How do you cover a patch of tyrosines and methionines when it is bordered by lysines, arginines and exposed backbone? Nonpolar surface invites burial, but every polar group that loses its water needs a new partner. That is the problem posed by our target, a YdhG-like domain-containing protein from Bacillales.

The target sequence is: MTLPSNVNHYIDEIEDKTKQQATRELIEVIHSNLPEGFELGIYYNMPTWYIPFEIYPIGYHCEDNMPLPFLSVAAQKKHIAVYHMGIYGDPELLKWFENEYPKHMTTKLNMGKSCIRFTNSKKVPFELIRILVGKITPEQYIQIYEQRYK

We start from this 72-residue minibinder: MDLAERLRRARSDAEIERAVRDFLREAGGEVLEDGIQELQMALQASGAPPPGEPPSEEIIRLVVELVRRQMQ

Predicted starting complex, target first:
């Protein structure tokens, strides 16, 4: 499995080696387990999986030349963040994630509106994230996106 | 002018981001790029307005809350 060169560069620039290793593994797990149709690049200075213009020519409505983003990973100063654009708009998925989290982690879930935060780079629940990212297809996310936009 | 009022004048995600950065600098705070990334993603998840339209009051409240948490 080959990551894009700009994503490898992003990972290589992470100074904390434990965070770097966890971030690389997280990106690889996500990239290997997202449904067919998502592509990986860099947007907002972070690794971002998006729905390419070939699938959704409209793209992101707020930017003329940006494909529709779905999921991002960021190695930030205090944590590793997963930004999942579909979970906020899907109450059943959010409830599922909240119920599953304590089966994988002993820490309290640290979550904002679209972000899931992992403050300990040695304790990232890769299996839970693998399952999560497989749950929404590009077609399903387009429906969610367009219903909110309408 | 307070942050909410600045946000009502914004007509794109970029202008929302600019208003937030200006507000934080004027309040004497440091602009933390991690917080800007969180703002960008929250705008996407919440359905930011099309270019040329003002953000909804719900989006304004979300942004104000995110900024206040960053200032803690």
């Amino acid at each position: 499995m080959t990551l894009p060169s700009n994503v490898n560069h992003y990972i290589d620039e992470i100074e904390d080696k434990t965070k770097q290793q966890a971030t690389r593994e997280l990106i690889e797990v996500i990239h290997s387990n997202l449904p067919e149709g998502f592509e990986l690049g860099i947007y907002y200075n972070m690794p971002t999986w998006y729905i390419p213009f070939e699938i959704y020519p409209i793209g992101y409505h707020c930017e003329d030349n940006m494909p529709l983003p779905f999921l991002s990973v960021a190695a930030q100063k205090k944590h590793i963040a997963v930004y999942h654009m579909g979970i906020y708009g899907d109450p059943e998925l959010l409830k599922w994630f909240e119920n599953e989290y304590p089966k994988h982690m002993t820490t309290k879930l640290n979550m904002g509106k679209s972000c899931i935060r992992f403050t300990n780079s040695k304790k990232v629940p890769f299996e839970l994230i693998r399952i999560l990212v497989g749950k929404i297809t590009p077609e399903q996310y387009i429906q969610i996106y367009e219903q909110r936009y309408k | 002018m307070d942050l909410a009022e600045r946000l009502r004048r914004a007509r794109s995600d970029a202008e929302i981001e600019r208003a937030v950065r200006d507000f934080l600098r004027e309040a004497g705070g440091e602009v933390l790029e991690d917080g800007i990334q969180e703002l960008q993603m929250a705008l996407q998840a919440s359905g930011a307005p099309p270019p040329g339209e003002p953000p909804s009051e719900e989006i304004i409240r979300l942004v104000v809350e995110l900024v206040r948490r960053q200032m803690q």

All the structures and binding effects here are predictions, and nothing has been measured.

The binder lays its third helix across the site. Its Met41 and Gln44 meet the target's tyrosines and methionines, while its Asp34, Gln37 and Glu38 make polar contacts. The following loop runs past target His61 and Cys62, and helices 2 and 4 also touch the target. Each design is built from the best so far, the incumbent, and compared with it.

## Design 1: Asp34Asn

We begin with Asp34Asn in helix 3, and predicted affinity is far lower. The aspartate rests against target Gln76 and hydrogen-bonds to the backbone of Lys77. With asparagine, the calculation cannot place the binder reliably. Since the two side chains are nearly the same size, the charge or the hydrogen-bonding pattern probably matters.

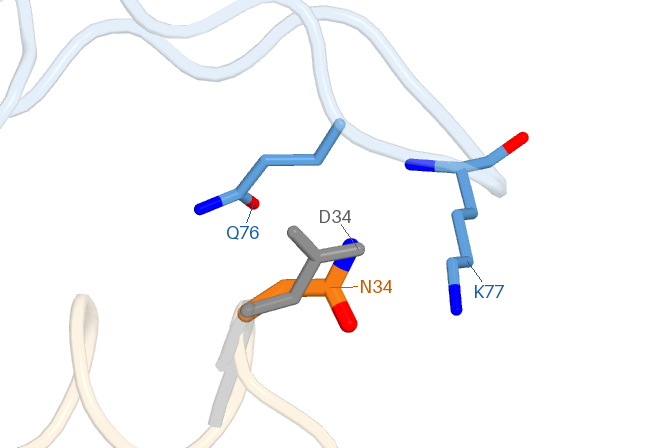
Asp34Asn laid onto the earlier pose, with the old side chain gray, the new one orange, and target Gln76 and Lys77 blue. Each close-up shows one of several predicted models, with close polar atoms joined by dashes; the description keeps to bonds found in a majority of the models.

## Design 2: Glu38Phe/Ala48Arg

Glu38Phe/Ala48Arg, in helix 3 and the following loop, scores below the incumbent. Binder Glu38 lies against target Tyr83 and forms a salt bridge with Arg117, while the backbone of binder Ala48 bonds to target His61. The variant has no dependable binding geometry. Phenylalanine cannot make that salt bridge, but either substitution could be responsible.

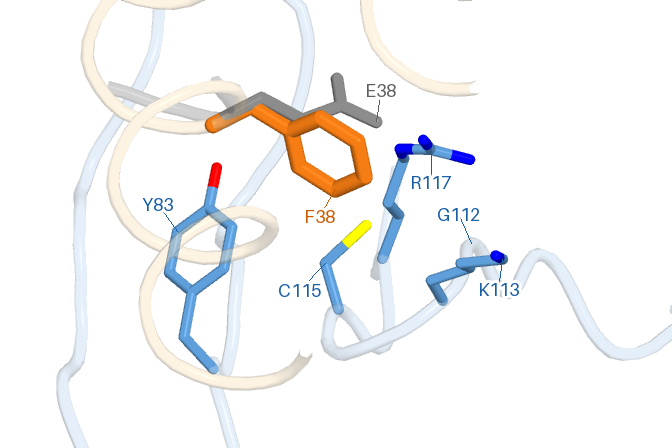
Glu38Phe laid onto the earlier pose, near target Tyr83, Lys113 and Arg117.

## Design 3: Asp13Leu

Asp13Leu, in helix 2, ranks higher and becomes the incumbent. The aspartate hydrogen-bonds to target Tyr60 and touches Cys62. Leucine gives up that bond and lies against target Cys62 and Glu63. Plausibly, it helps to add nonpolar surface while removing a negative charge from the neighborhood of a glutamate.

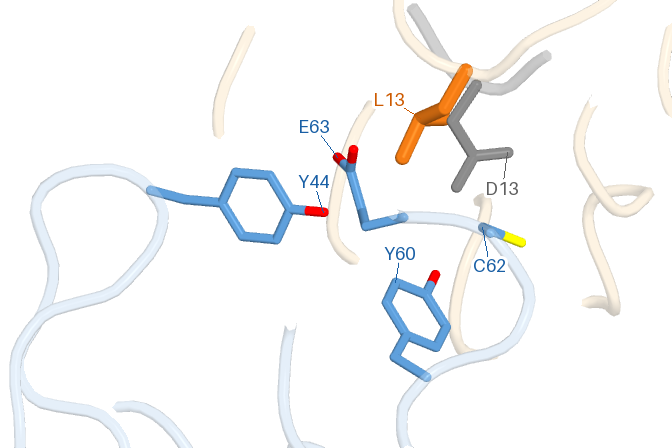
Asp13Leu with target Tyr60, Cys62 and Glu63.

## Design 4: Pro51Val

The calculation disfavors the loop substitution Pro51Val. Valine keeps proline's contact with target Cys62, reaches Glu63 and makes a backbone-to-backbone hydrogen bond with His61. The backbone of binder Ala45 also gains a bond to target Tyr149. These added contacts do not explain the result; perhaps the loop benefits from proline's rigidity.

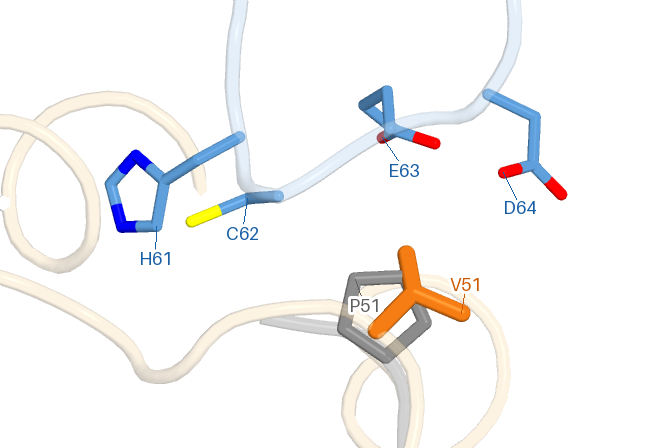
Pro51Val beside target His61, Cys62 and Glu63.

## Design 5: Glu38Ile/Gly47Phe

Glu38Ile/Gly47Phe ranks far worse. In the incumbent, Glu38 pairs with target Arg117, and the backbone of loop residue Gly47 bonds to target Tyr149. No trustworthy complex emerges for the variant, and we cannot separate the loss of a charge from the added bulk in the loop.

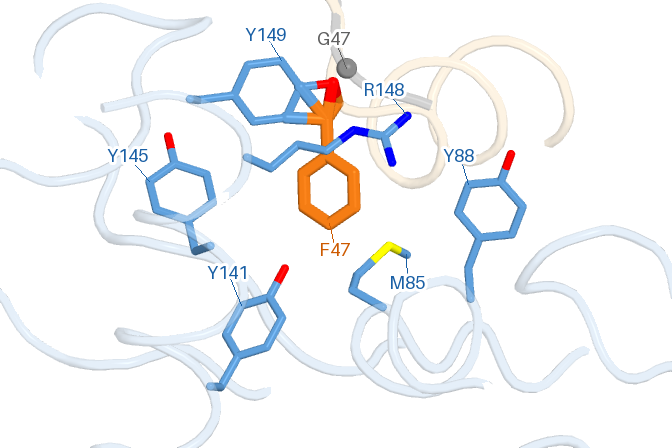
Gly47Phe among target Tyr88, Tyr145, Arg148 and Tyr149.

## Design 6: Gln44Ile/Ala48Leu

With Gln44Ile/Ala48Leu, predicted affinity is higher, and both substitutions are carried forward. In helix 3, Gln44 touches target Tyr60, Pro69 and Met85, with hydrogen bonds to Pro69 and Tyr149. Isoleucine loses those bonds but keeps the packing, adds target Tyr44, and bonds through its backbone to Arg148. In the loop, Leu48 retains the backbone bond to target His61 and now reaches Cys62.

Elsewhere, binder Glu38 regains contact with target Tyr83, binder Arg69 approaches the like-charged target Arg117, and binder Gly47, Pro50 and Pro51 lose contacts. Better nonpolar coverage is a reasonable explanation, though neither substitution can take the credit alone.

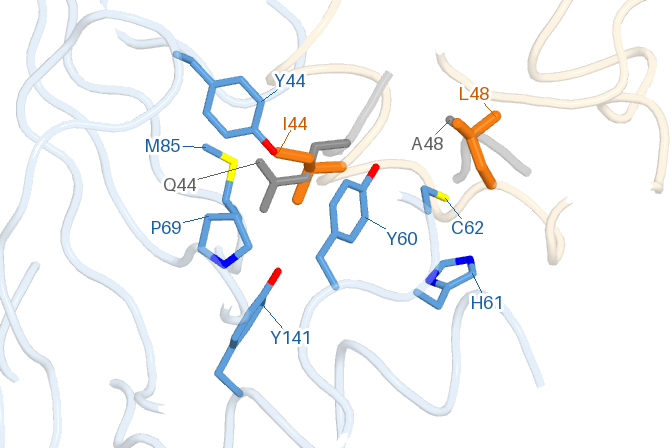
Gln44Ile/Ala48Leu with target Tyr44, Tyr60, His61, Cys62, Pro69 and Met85.

## Design 7: Asp34Trp

Asp34Trp scores far below the new incumbent. A large indole replaces the carboxylate that sits by target Gln76 and bonds to the Lys77 backbone, and the binder's position becomes uncertain. Bulk may contribute, but asparagine also fares badly here, which points to the missing carboxylate as the common cause.

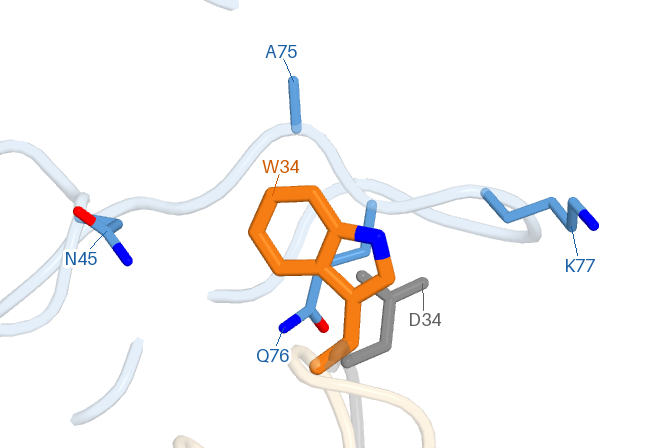
Asp34Trp laid onto the earlier pose, near target Asn45, Gln76 and Lys77.

## Design 8: Glu38Val

Glu38Val is strongly disfavored by the calculation. This time the helix 3 glutamate changes alone, so we can assign the effect to it. We have no reliable new contacts to inspect, but valine cannot form the salt bridge to target Arg117 and may be too short to rest against Tyr83.

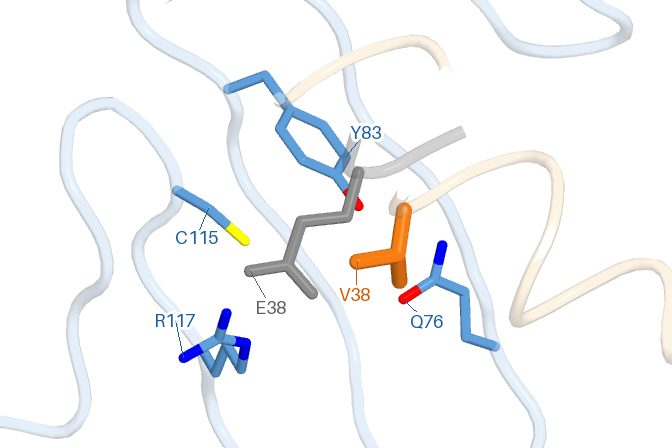
Glu38Val with target Gln76, Tyr83 and Arg117.

## Design 9: Leu48Tyr

Back in the loop, Leu48Tyr ranks lower. Like leucine, tyrosine makes the backbone bond to target His61 and touches Cys62. The difference appears at binder Leu13, which loses its own contact with that cysteine. The larger ring may disturb how the loop and helix 2 share this edge of the site.

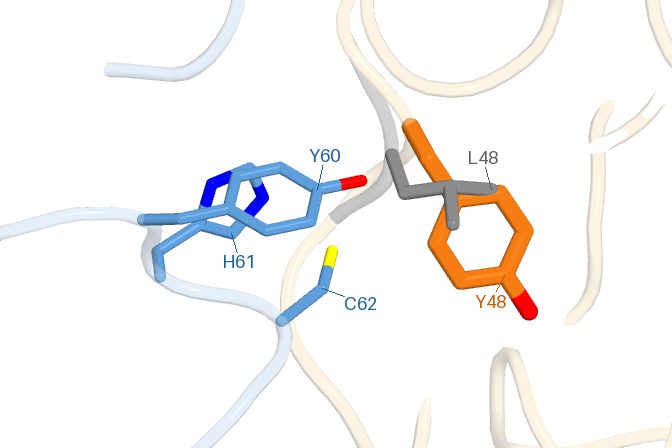
Leu48Tyr beside target Tyr60, His61 and Cys62.

## Design 10: Met41Phe

Predicted affinity is much lower for Met41Phe. From the middle of helix 3, methionine nestles among target Tyr44, Met46, Tyr83 and Met85. With phenylalanine, the calculation finds no convincing arrangement of the two proteins. Both residues are nonpolar, so shape is the likely issue: a flexible chain can fit where a rigid ring cannot.

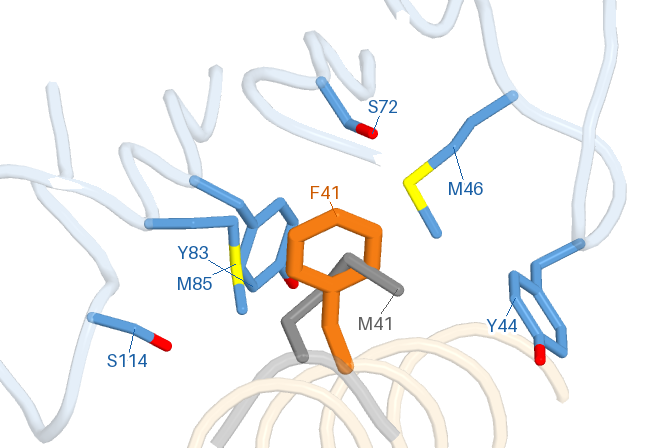
Met41Phe among target Tyr44, Met46, Tyr83 and Met85.

## Design 11: Glu38Leu

Glu38Leu ranks far below the incumbent. The glutamate's contacts with target Tyr83 and Arg117 give way to a complex too uncertain to interpret. Leucine suits a helix much better than valine does, so poor helix formation is an unlikely explanation for both results. The lost charge fits both.

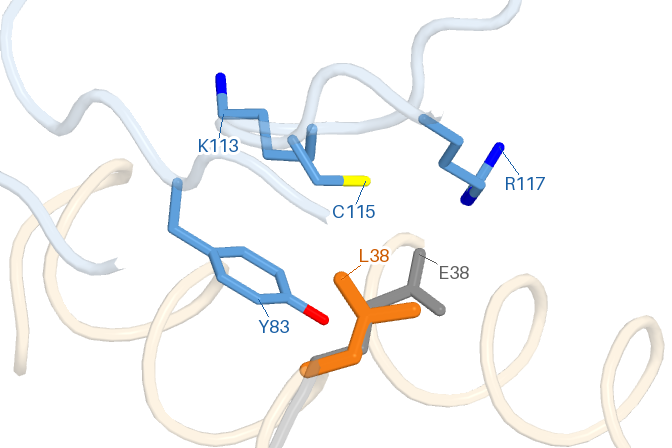
Glu38Leu laid onto the earlier pose, near target Tyr83, Lys113 and Arg117.

## Design 12: Ala45Glu/Leu62Ile

The calculation heavily disfavors Ala45Glu/Leu62Ile, in helices 3 and 4. Glu45 keeps alanine's backbone bond to target Arg148 and adds contacts with Tyr88, Lys113 and Ser114. Binder Ile62 touches target Lys113, just as leucine does. Partly burying a carboxylate without a salt bridge could be costly, although the isoleucine may also contribute.

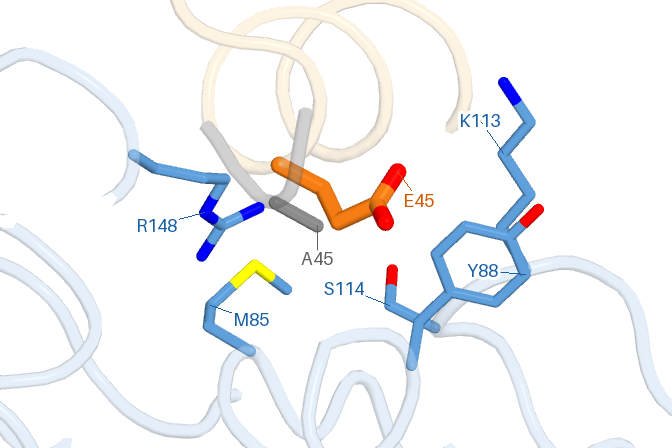
Ala45Glu with target Tyr88, Lys113, Ser114 and Arg148.

## Design 13: Gly47Pro

Gly47Pro scores above the incumbent and takes its place. Glycine only grazes target Arg148, whereas the proline ring settles against it. Along the same loop, Pro50 and Pro51 recover their contacts with target His61 and Cys62, respectively. Binder Leu13 shifts from target Cys62 and Glu63 to Tyr60. Proline may help both by adding surface and by restricting the loop to a suitable shape.

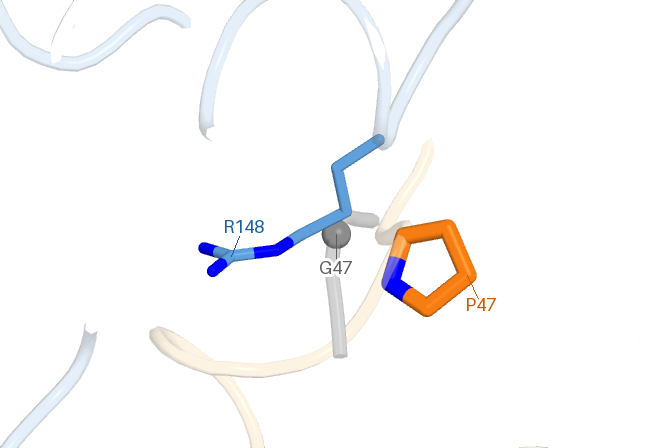
Gly47Pro beside target Arg148.

## Design 14: Asp34Asn/Gln37Met

The helix 3 pair Asp34Asn/Gln37Met ranks much worse. Asn34 still touches target Gln76 but loses the bond to the Lys77 backbone. Binder Met37 stays against target Met46 but lacks glutamine's hydrogen bonds to Gln76 and the backbones of Tyr44 and Asn45. Binder Leu13 also leaves target Tyr60, and binder Ile44 loses its bond to target Arg148. The dismantled polar network is a likely cause, but Asp34Asn is already damaging alone, so methionine's share is unknown.

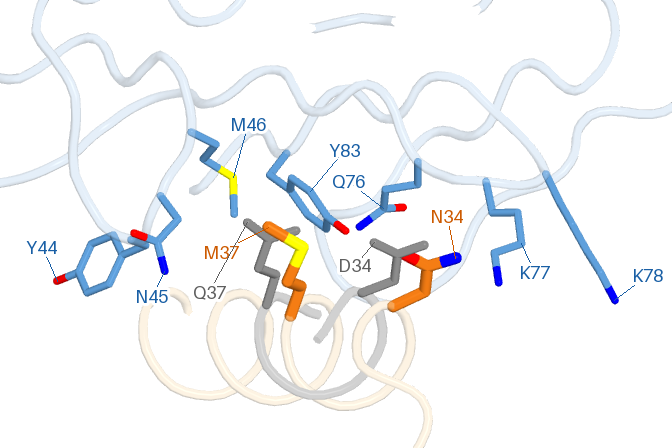
Asp34Asn/Gln37Met with target Tyr44, Asn45, Met46, Gln76 and Lys77.

## Design 15: Gln40His

Gln40His leaves predicted affinity about the same, so the incumbent stays. Either side chain leans from helix 3 onto target Tyr44. Binder Leu13 trades target Tyr60 for Glu63, binder Asp34 gains a backbone bond to target Gln76, and binder Pro51 leaves target Cys62. These shifts appear to cancel or to matter little.

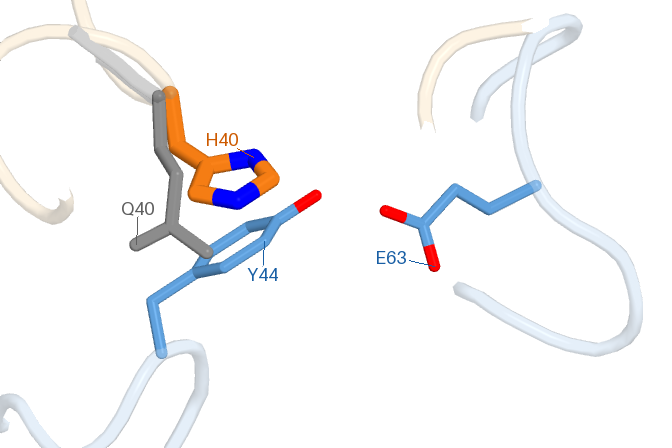
Gln40His with target Tyr44 and Glu63.

## Design 16: Glu38Val/Pro47Tyr

For Glu38Val/Pro47Tyr, predicted affinity is far lower. Valine loses the salt bridge to target Arg117 and scarcely reaches Gln76 and Tyr83. The loop tyrosine keeps proline's contact with target Arg148 and adds Tyr149, while binder Leu13, Ile44 and Pro50 lose interactions. Given its effect alone, Glu38Val could account for the drop, so we cannot judge the tyrosine.

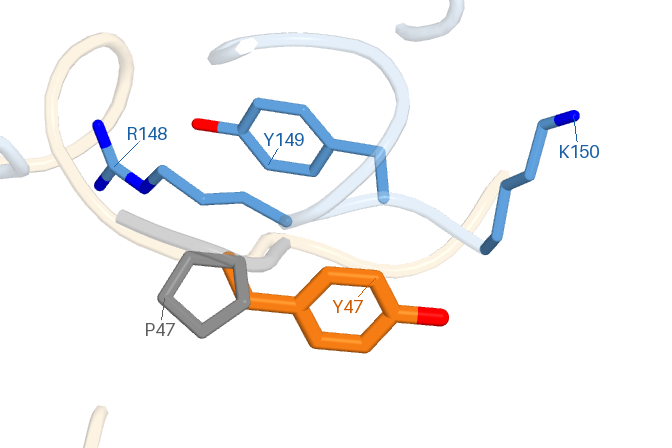
Pro47Tyr beside target Arg148, Tyr149 and Lys150.

## Design 17: Met41Val

Met41Val ranks about level with the incumbent and is not adopted. Valine still touches target Tyr83 and Met85 but no longer reaches Tyr44 or Met46. The backbones of binder Asp34 and Leu48 gain bonds to target Gln76 and Tyr149, respectively, and binder Arg69 is no longer close to target Arg117. Those changes may offset the reduced packing.

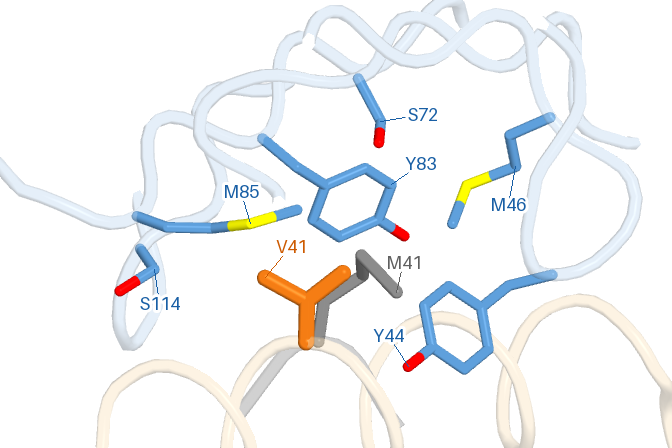
Met41Val among target Tyr44, Met46, Tyr83 and Met85.

## The resulting binder

The best design overall carries Asp13Leu/Gln44Ile/Gly47Pro/Ala48Leu. It ranks far better than the start, and its interface is predicted with confidence.

Its sequence is: MDLAERLRRARSLAEIERAVRDFLREAGGEVLEDGIQELQMALIASPLPPPGEPPSEEIIRLVVELVRRQMQ

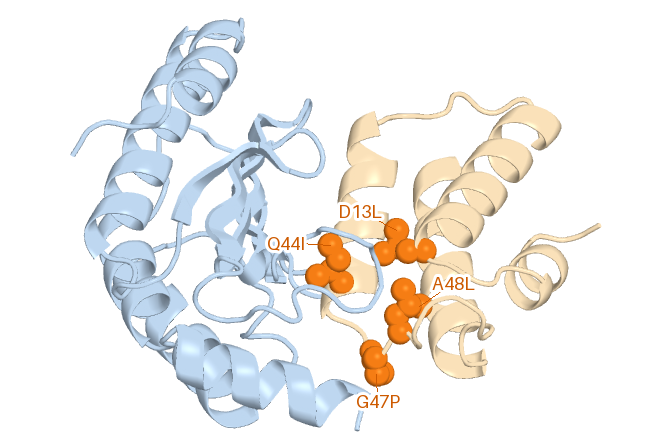
The whole final complex, with the target pale blue, the binder pale orange, and side chains that differ from the start as orange spheres.

So what does this target want? Most clearly, the predictions favor two carboxylates on helix 3: Asp34 against the backbone of target Lys77, and Glu38 paired with target Arg117. Every design that replaces either ranks worse, even when the replacement is as conservative as Asp34Asn. Between them, binder Gln37 supplies further hydrogen bonds, though it is never tested alone.

Over the tyrosine and methionine patch, the predictions favor nonpolar side chains of moderate size. Binder position 41 accepts methionine or valine, while phenylalanine is one to avoid. Isoleucine at 44 is favored together with leucine at 48, and position 40 takes glutamine or histidine. Alanine at 45 and leucine at 62 remain the safer choices, since changing them together to glutamate and isoleucine is strongly disfavored.

At the rim, the predictions favor leucine over aspartate at binder position 13, leucine over tyrosine at 48, and prolines at 47 and 51. Extra contacts alone do not ensure higher predicted affinity. The favored binder keeps its acidic anchors, covers the nonpolar patch with aliphatic side chains, and lays a proline-rich loop against target His61, Cys62 and Arg148.